Side-chain swaps in a nanobody designed against an MmcQ-like protein

The target is an MmcQ-like protein from Burkholderiaceae.

Target sequence: MVQKNDVVDDWRAFCLSMPAAIEDMPFGPEVLVYKVAGKVFALLAWQDEPPRMNLKCEPNLALSLRQEYPSVTGGYHMNKKHWNTVQLDGVIDEETIQDWVRASYDLVYLSLPKKIQQQMLSMTYEV

Starting nanobody, numbered sequentially along the chain: DVQLVESGGGLVQPGGSLRLSCAASESIFRFNLIAWYRQGPGEQRELVAVIFSSRNTIYADSVKGRFTISRDNAKNMVYLLMSNLRPEDTAVYYCNRAGEDPWGQGTQVTVSS

Structure prediction before any mutation:
Amino acid sequence: MVQKNDVVDDWRAFCLSMPAAIEDMPFGPEVLVYKVAGKVFALLAWQDEPPRMNLKCEPNLALSLRQEYPSVTGGYHMNKKHWNTVQLDGVIDEETIQDWVRASYDLVYLSLPKKIQQQMLSMTYEV
Amino acid sequence: DVQLVESGGGLVQPGGSLRLSCAASESIFRFNLIAWYRQGPGEQRELVAVIFSSRNTIYADSVKGRFTISRDNAKNMVYLLMSNLRPEDTAVYYCNRAGEDPWGQGTQVTVSS
């Protein structure tokens, strides 16, 4: 049986798996904020029922997702043009939400100065 | 930097088909999503289709059942197969990484009525 804490822990781990991602609590422990190079790409309100995640999204796609998925709404306490809120209620499958997390990360990463993007590539892919 | 170059447009009769191509100048493994947009005369650019690296897809209602987006990561290509074309599909078609500047030149599709 999947419990709320397992769902939250899984999404924390997934967000942290993004290259150079960090977790922060700038508004206290109720909301987990995921950043790359100081810029937010995901917020996780883990105490909500169900938990919810705010993700950055291209404005046209954001509107399309809200039309297709009842569990997707305009970004709660965020710019609704660029942010969606996703209910983590099990209705939308995990792989689909993972696509959206990756897309949010990519938008934020691509918004970084090119020097920073290139620094991150050399640091992230050095093995 | 990565460039996305559109091709494959042309003049076609209603009911016809075209396949548009989007060629990337570098590997697209970091492109989680690539999308086709279109802009008709005097209109705002609108989303047509999205493909994710998972190969999940999303389509605008106006093209569902008629258009198919696909990707070939080995060739750094994304395609838009357009079937049963209508005059209202006339537009310049663009591929892009989620609306990121700069945009390419696009490829003109004209469906004569």

All structures and effects on binding are computational judgements of a modelled interface, not measurements.

1. Following R30E and F52L, predicted binding is greatly reduced relative to the parent (the best design so far, here the starting nanobody). In the parent, F52 in CDR2 rests against target D99 and W100, while R30 in CDR1 only grazes target D106. The variant cannot be placed reliably on the target. Loss of the ring may be responsible, although an acid near target D106 could also contribute.

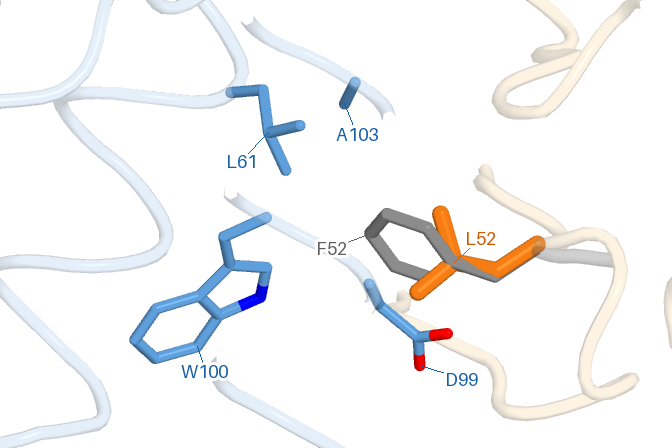
F52L laid onto the parent's pose near target L61, D99 and W100, with the old side chain gray, the new one orange and target residues blue. These views use one predicted model apiece and draw its polar contacts as dashes; the discussion ignores those that don't recur across predictions.

2. Relative to the parent, F52H with A98K makes the modelled interaction much weaker. No dependable pose emerges. Histidine offers target W100 a smaller, more polar ring, and lysine may not fit where A98 of CDR3 nestles against target E58 and L107.

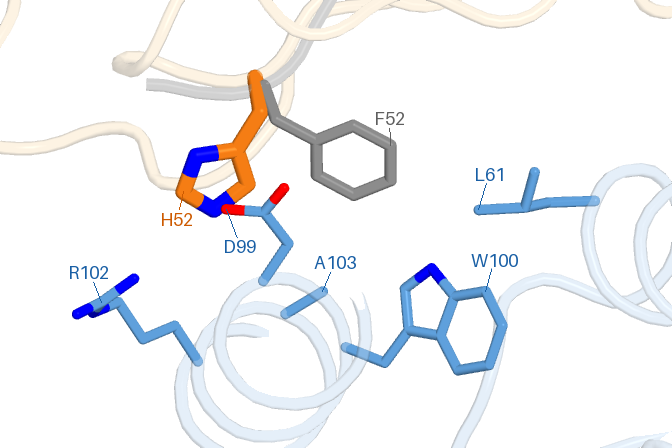
F52H superimposed on the parent's pose, with target L61, D99 and W100.

3. In the R30V and N56R variant, the interaction is predicted to weaken. V30 still only brushes target D106. In CDR2, N56 gives up its hydrogen bond to target D99, and the longer arginine forms salt bridges with target D93 and E95. Binder N32 also loses its bond to the target D99 backbone, and binder S54 its packing against target E95. The new charge pairs apparently do not repay these losses.

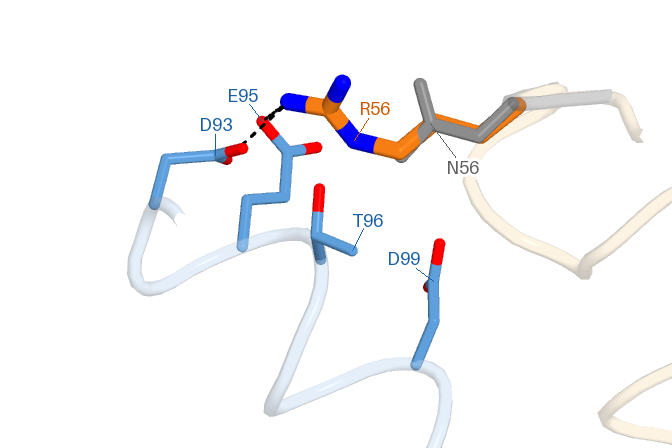
N56R with target D93, E95, T96 and D99.

4. F29Y with N32D has a marked predicted consequence for complex formation: a large loss. Both lie in CDR1, where F29 has no lasting target contact, but N32 lies against target R102 and hydrogen-bonds with target D99 and D106. The variant's placement is uncertain, though an aspartate between those two acids would plausibly be repelled.

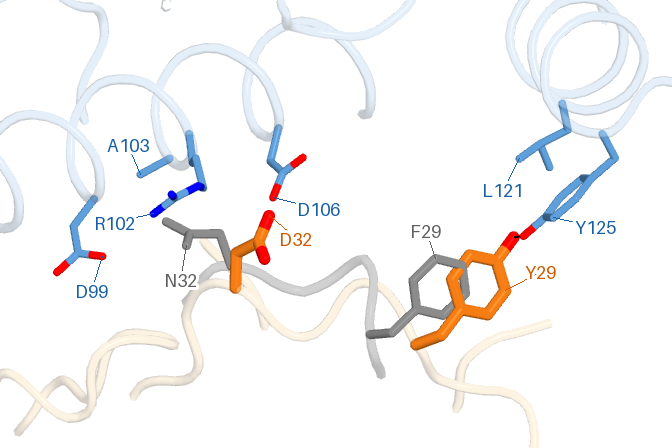
N32D and F29Y with target D99, R102, D106, L121 and Y125.

5. The likely effect of N32L with F52V is that binding gets much weaker. Leucine adds bulk and removes a polar group near target D99 and R102, while valine probably cannot cover the surface of target W100 as the ring does. Without a trustworthy pose or separate variants, neither swap can be singled out.

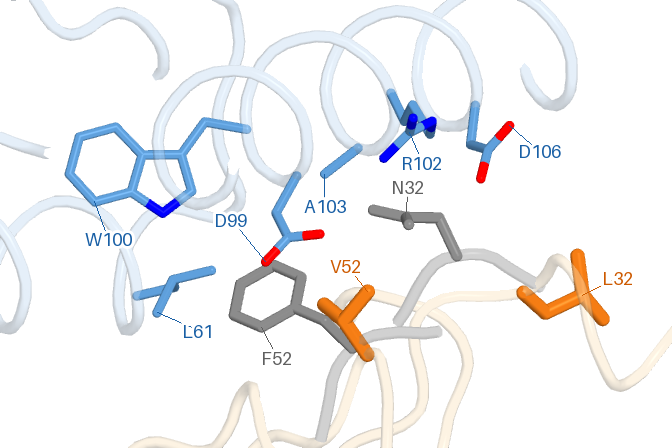
N32L and F52V on the parent's pose, with target D99, W100, R102 and D106.

6. F52L, I58T and R97Q in the binder greatly weaken predicted binding. Each shortens a side chain that meets the target: F52 at target D99 and W100, I58 (CDR2) at target L65, and R97 (CDR3) at target L110. No convincing complex results, perhaps because packing is thinned in several places at once.

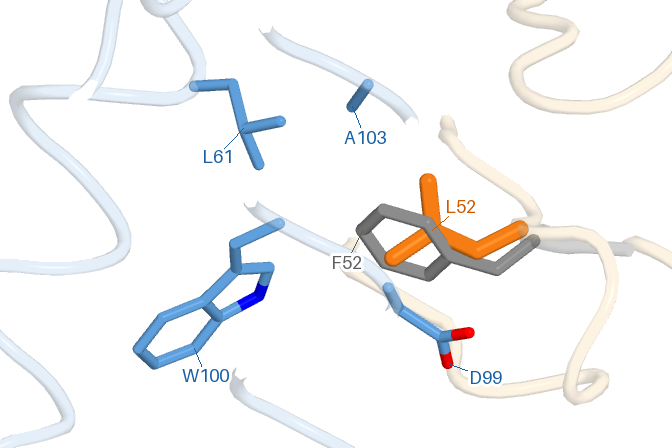
F52L with target L61, D99, W100 and A103.

7. Following R55G and E100T, predicted binding is enhanced, and both swaps pass into the new parent. Position 55 in CDR2 makes no persistent contact before or after. In CDR3, T100 lightly touches target L107 and L110, which E100 does not engage, and binder N56 gains a hydrogen bond to target T96. Removing a charge near leucines may help, as may a more flexible CDR2, but these modest contact changes do not settle the cause.

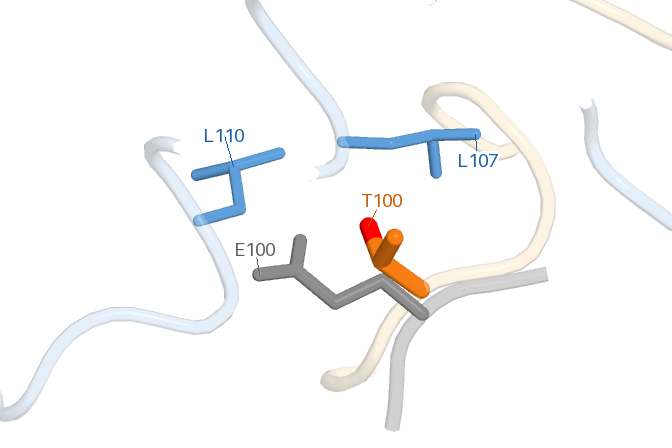
E100T with target L107 and L110.

8. Relative to the new parent, L33Y, F52V and I58F make the computed interaction far weaker. L33 in CDR1 skims target L61 and A103, and I58 sits against target L61 and L65. Aromatic rings may crowd these helical surfaces just as valine strips packing from position 52, but there is no reliable pose to confirm this.

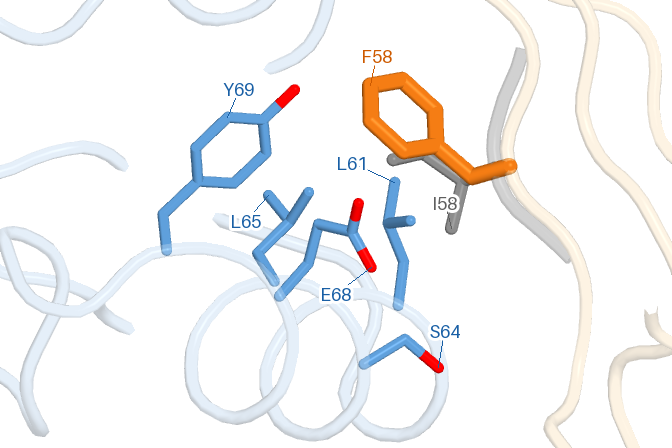
I58F laid onto the parent's pose, with target L61, L65, E68 and Y69.

9. In the L33I and F52K variant, the modelled interaction is severely weakened. The binder finds no well-defined position. L33I is a conservative swap at a marginal contact, so the likelier cause is the flexible, charged lysine replacing a flat ring against target W100, even with the acidic target D99 nearby.

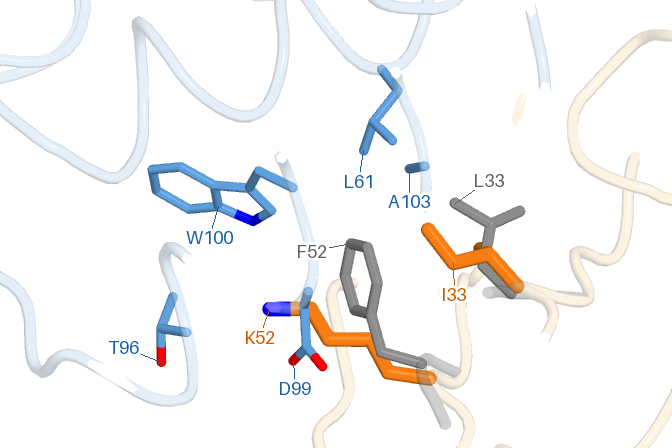
F52K and L33I on the parent's pose, with target L61, D99, W100 and A103.

10. For N32A with G99N, the predicted consequence for complex formation is a gain, and both are carried forward. In the parent, N32 meets only target R102. The smaller alanine also reaches target A103, and its backbone hydrogen-bonds to target D106, suggesting a closer fit to the helix. In CDR3, G99 hardly reaches target E58, whereas asparagine lies against this loop residue and hydrogen-bonds to it. Binder A98 shifts its contact from target L107 to E58. Either swap could account for the gain.

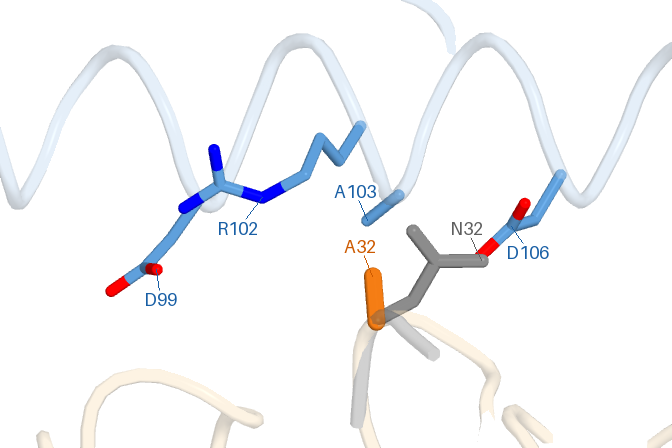
N32A with target D99, R102, A103 and D106.

11. The expected effect of F31Y, N56D and N99G is that binding gets much weaker. In the parent, F31 of CDR1 leans on target D106, Y109 and L110, and N56 hydrogen-bonds to target T96 and D99. The variant has no credible pose. Repulsion between D56 and target D99 is a reasonable suspect, alongside the added hydroxyl at 31 and removal of the amide that bonds to target E58.

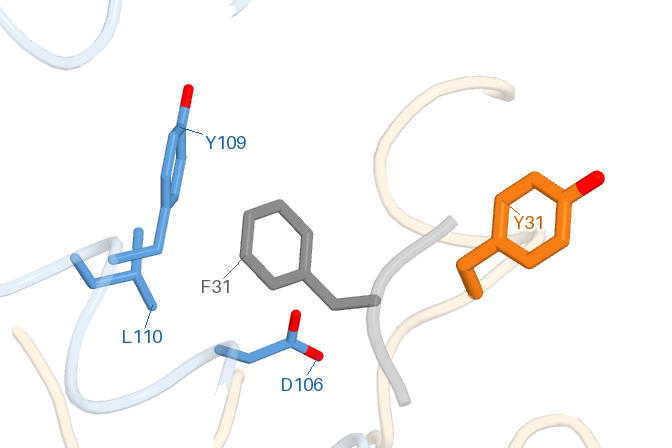
F31Y superimposed on the parent's pose, with target D106, Y109 and L110.

12. F29S and T100R in the binder sharply weaken predicted binding. T100 rests on target L110 in the parent, F29 has no stable contact, and the variant cannot be positioned with confidence. The contacts leave the size of the loss unexplained, although F29 might support the shape of CDR1 from within.

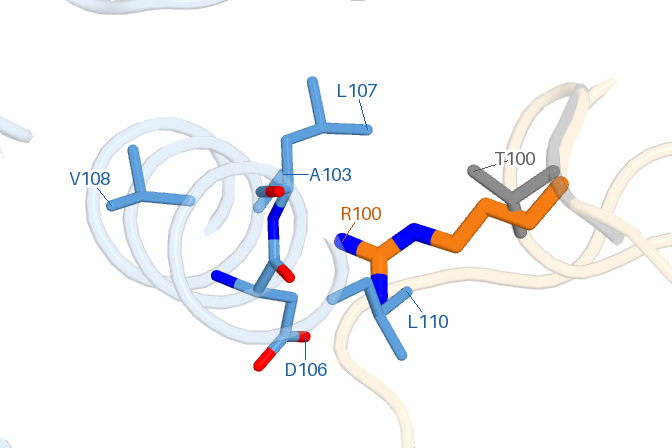
T100R on the parent's pose, with target D106, L107 and L110.

13. Following F31L and S54F, computed binding is greatly reduced. S54 in CDR2 tucks against target E95 and hydrogen-bonds to target D99. Phenylalanine cannot make that side-chain bond and probably suits this acidic patch poorly, while leucine at 31 offers less surface to target Y109 and L110. No reliable complex is available to distinguish these effects.

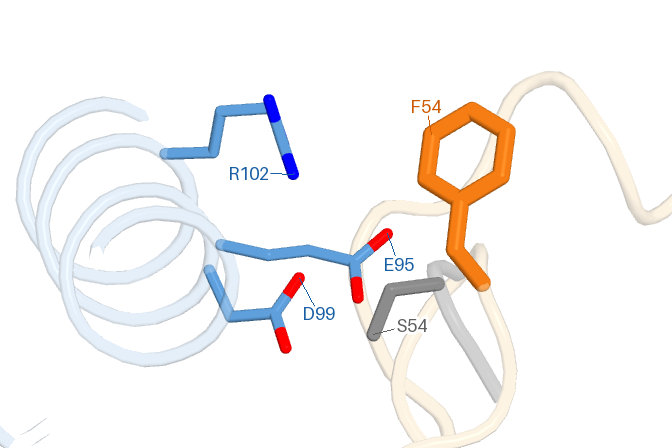
S54F laid onto the parent's pose, with target E95, D99 and R102.

14. Relative to the parent, F31N with N99R makes the predicted interaction far weaker. Asparagine removes the ring beside target Y109 and L110. Arginine complements target E58 in charge but may be too long for the space N99 occupies. Both explanations are tentative, as the binding geometry is unresolved.

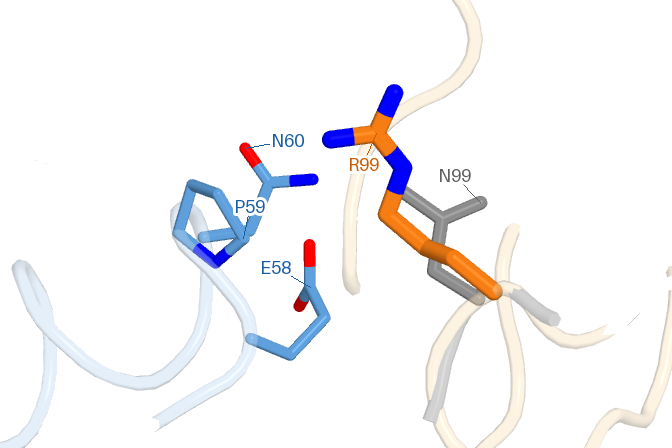
N99R on the parent's pose, with target E58, P59 and N60.

15. In the R30K and N56L variant, the modelled interaction is greatly weakened. Position 30 loses only a glancing contact with target L121, but leucine forfeits the hydrogen bonds to target T96 and D99 and makes just faint contacts in return. The binder shifts, F31 leaves target D106 and L110, and the A32 backbone no longer bonds to target D106. Together with trial 3, this suggests that the amide of N56 helps anchor the binder.

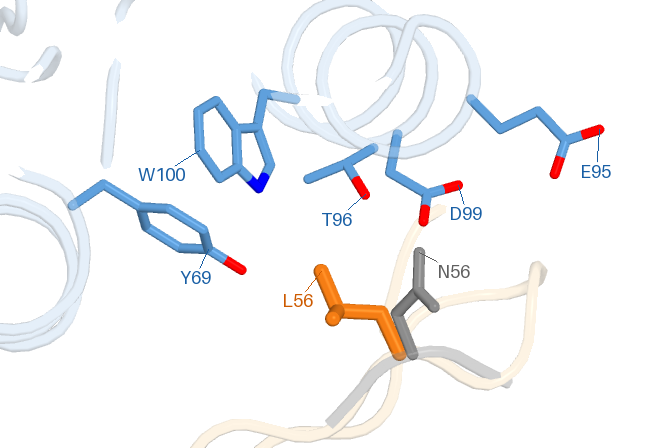
N56L with target Y69, T96, D99 and W100.

16. For F52Y with S53N, the predicted consequence for complex formation is essentially no difference, so the parent stays. Tyrosine keeps the contacts with target D99 and W100 and adds a hydrogen bond to the latter, without evident net benefit. Neighbouring position 53 remains unengaged. Set against the earlier swaps at 52, this points to the six-membered aromatic ring as the useful feature.

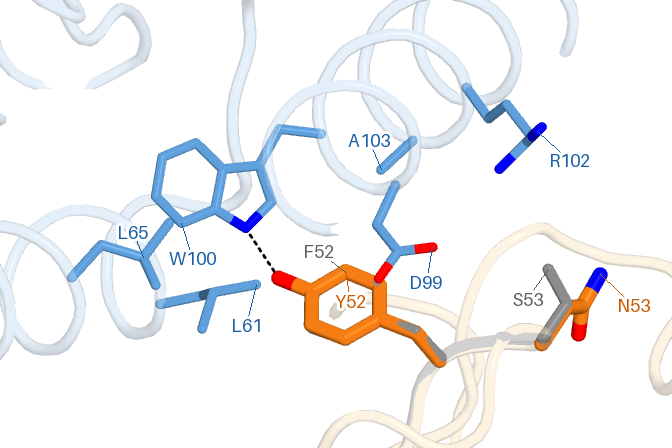
F52Y and S53N with target L61, D99, W100 and R102.

17. The expected effect of R30G, N99G and T100R is that binding gets neither stronger nor weaker, and the parent is retained. G30 has no lasting contact, and G99 loses the bond to target E58. R100 hydrogen-bonds to the backbone of target L110, while binder D1 and R97 gain salt bridges to target K114 and D106, respectively. F31 leaves target D106 and L110, and A32 trades its backbone bond to target D106 for packing. Gains and losses seem to cancel. Because R100 is tolerated here, F29S becomes the likelier cause in trial 12.

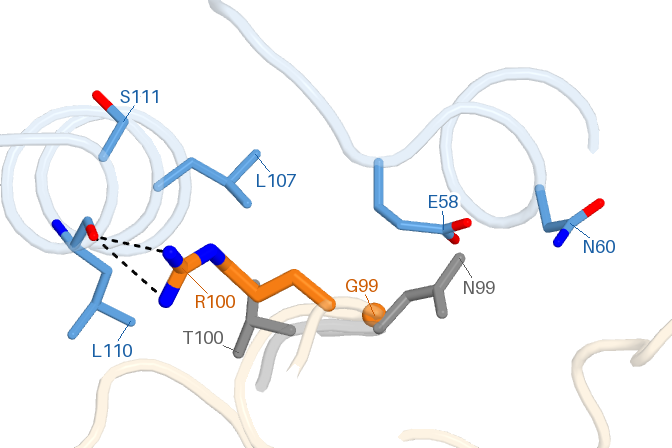
T100R and N99G with target E58, L107 and L110.

18. R30G, S53I and A98Y in the binder strengthen predicted binding, and all three are kept. Whereas A98 touches target E58, tyrosine stretches along target A103, D106, L107 and L110 and hydrogen-bonds to that aspartate, matching a largely nonpolar helix face with a polar edge. I53 newly meets target R102, and G30 makes no sustained contact. Binder F52 gains contact with target L61, I58 with target E68, and S54 a backbone bond to target D99. F31 loses target D106 and L110, and A32 its backbone bond, so those contacts appear dispensable here. Y98 is the most conspicuous change, but its contribution is not isolated.

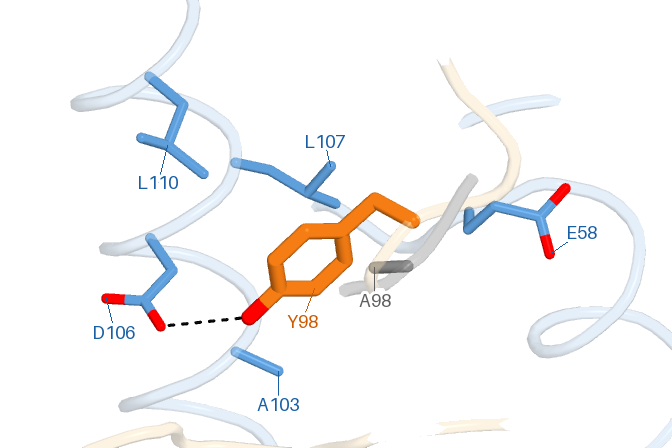
A98Y with target E58, A103, D106, L107 and L110.

The best design is that of trial 18, which carries R30G, N32A, S53I, R55G, A98Y, G99N and E100T. Its interface is modelled with confidence, and its predicted binding is far better than that of the starting nanobody.

Final sequence: DVQLVESGGGLVQPGGSLRLSCAASESIFGFALIAWYRQGPGEQRELVAVIFISGNTIYADSVKGRFTISRDNAKNMVYLLMSNLRPEDTAVYYCNRYNTDPWGQGTQVTVSS

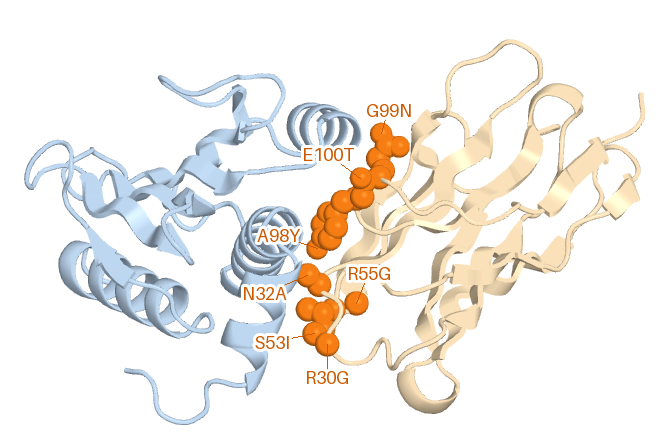
The final complex, with the target pale blue, the binder pale orange and side chains that differ from the start as orange spheres.

Against this target, the predictions favor a CDR2 with phenylalanine or tyrosine at 52 against target W100, and the short hydrogen-bonding S54 and N56 around target D99. Nonpolar L47 and I58 cover target L61, with I58 extending to target L65. The gains accompany a small residue at 32, isoleucine at 53, tyrosine at 98 and asparagine at 99, which joins framework Y37 in bonding to target E58, as well as G55 with T100. Binder D1, K64 and R97 pair with target K114, E68 and D106, respectively, while position 30 needs no side chain. The predictions disfavor aliphatic, charged or histidine residues at 52, replacement of N56, acids at 32 or 56, and bulk at 54. Variants that replace F29 or F31 also fare poorly, although neither carries the final interface. Because every trial combines swaps, these preferences remain inferences.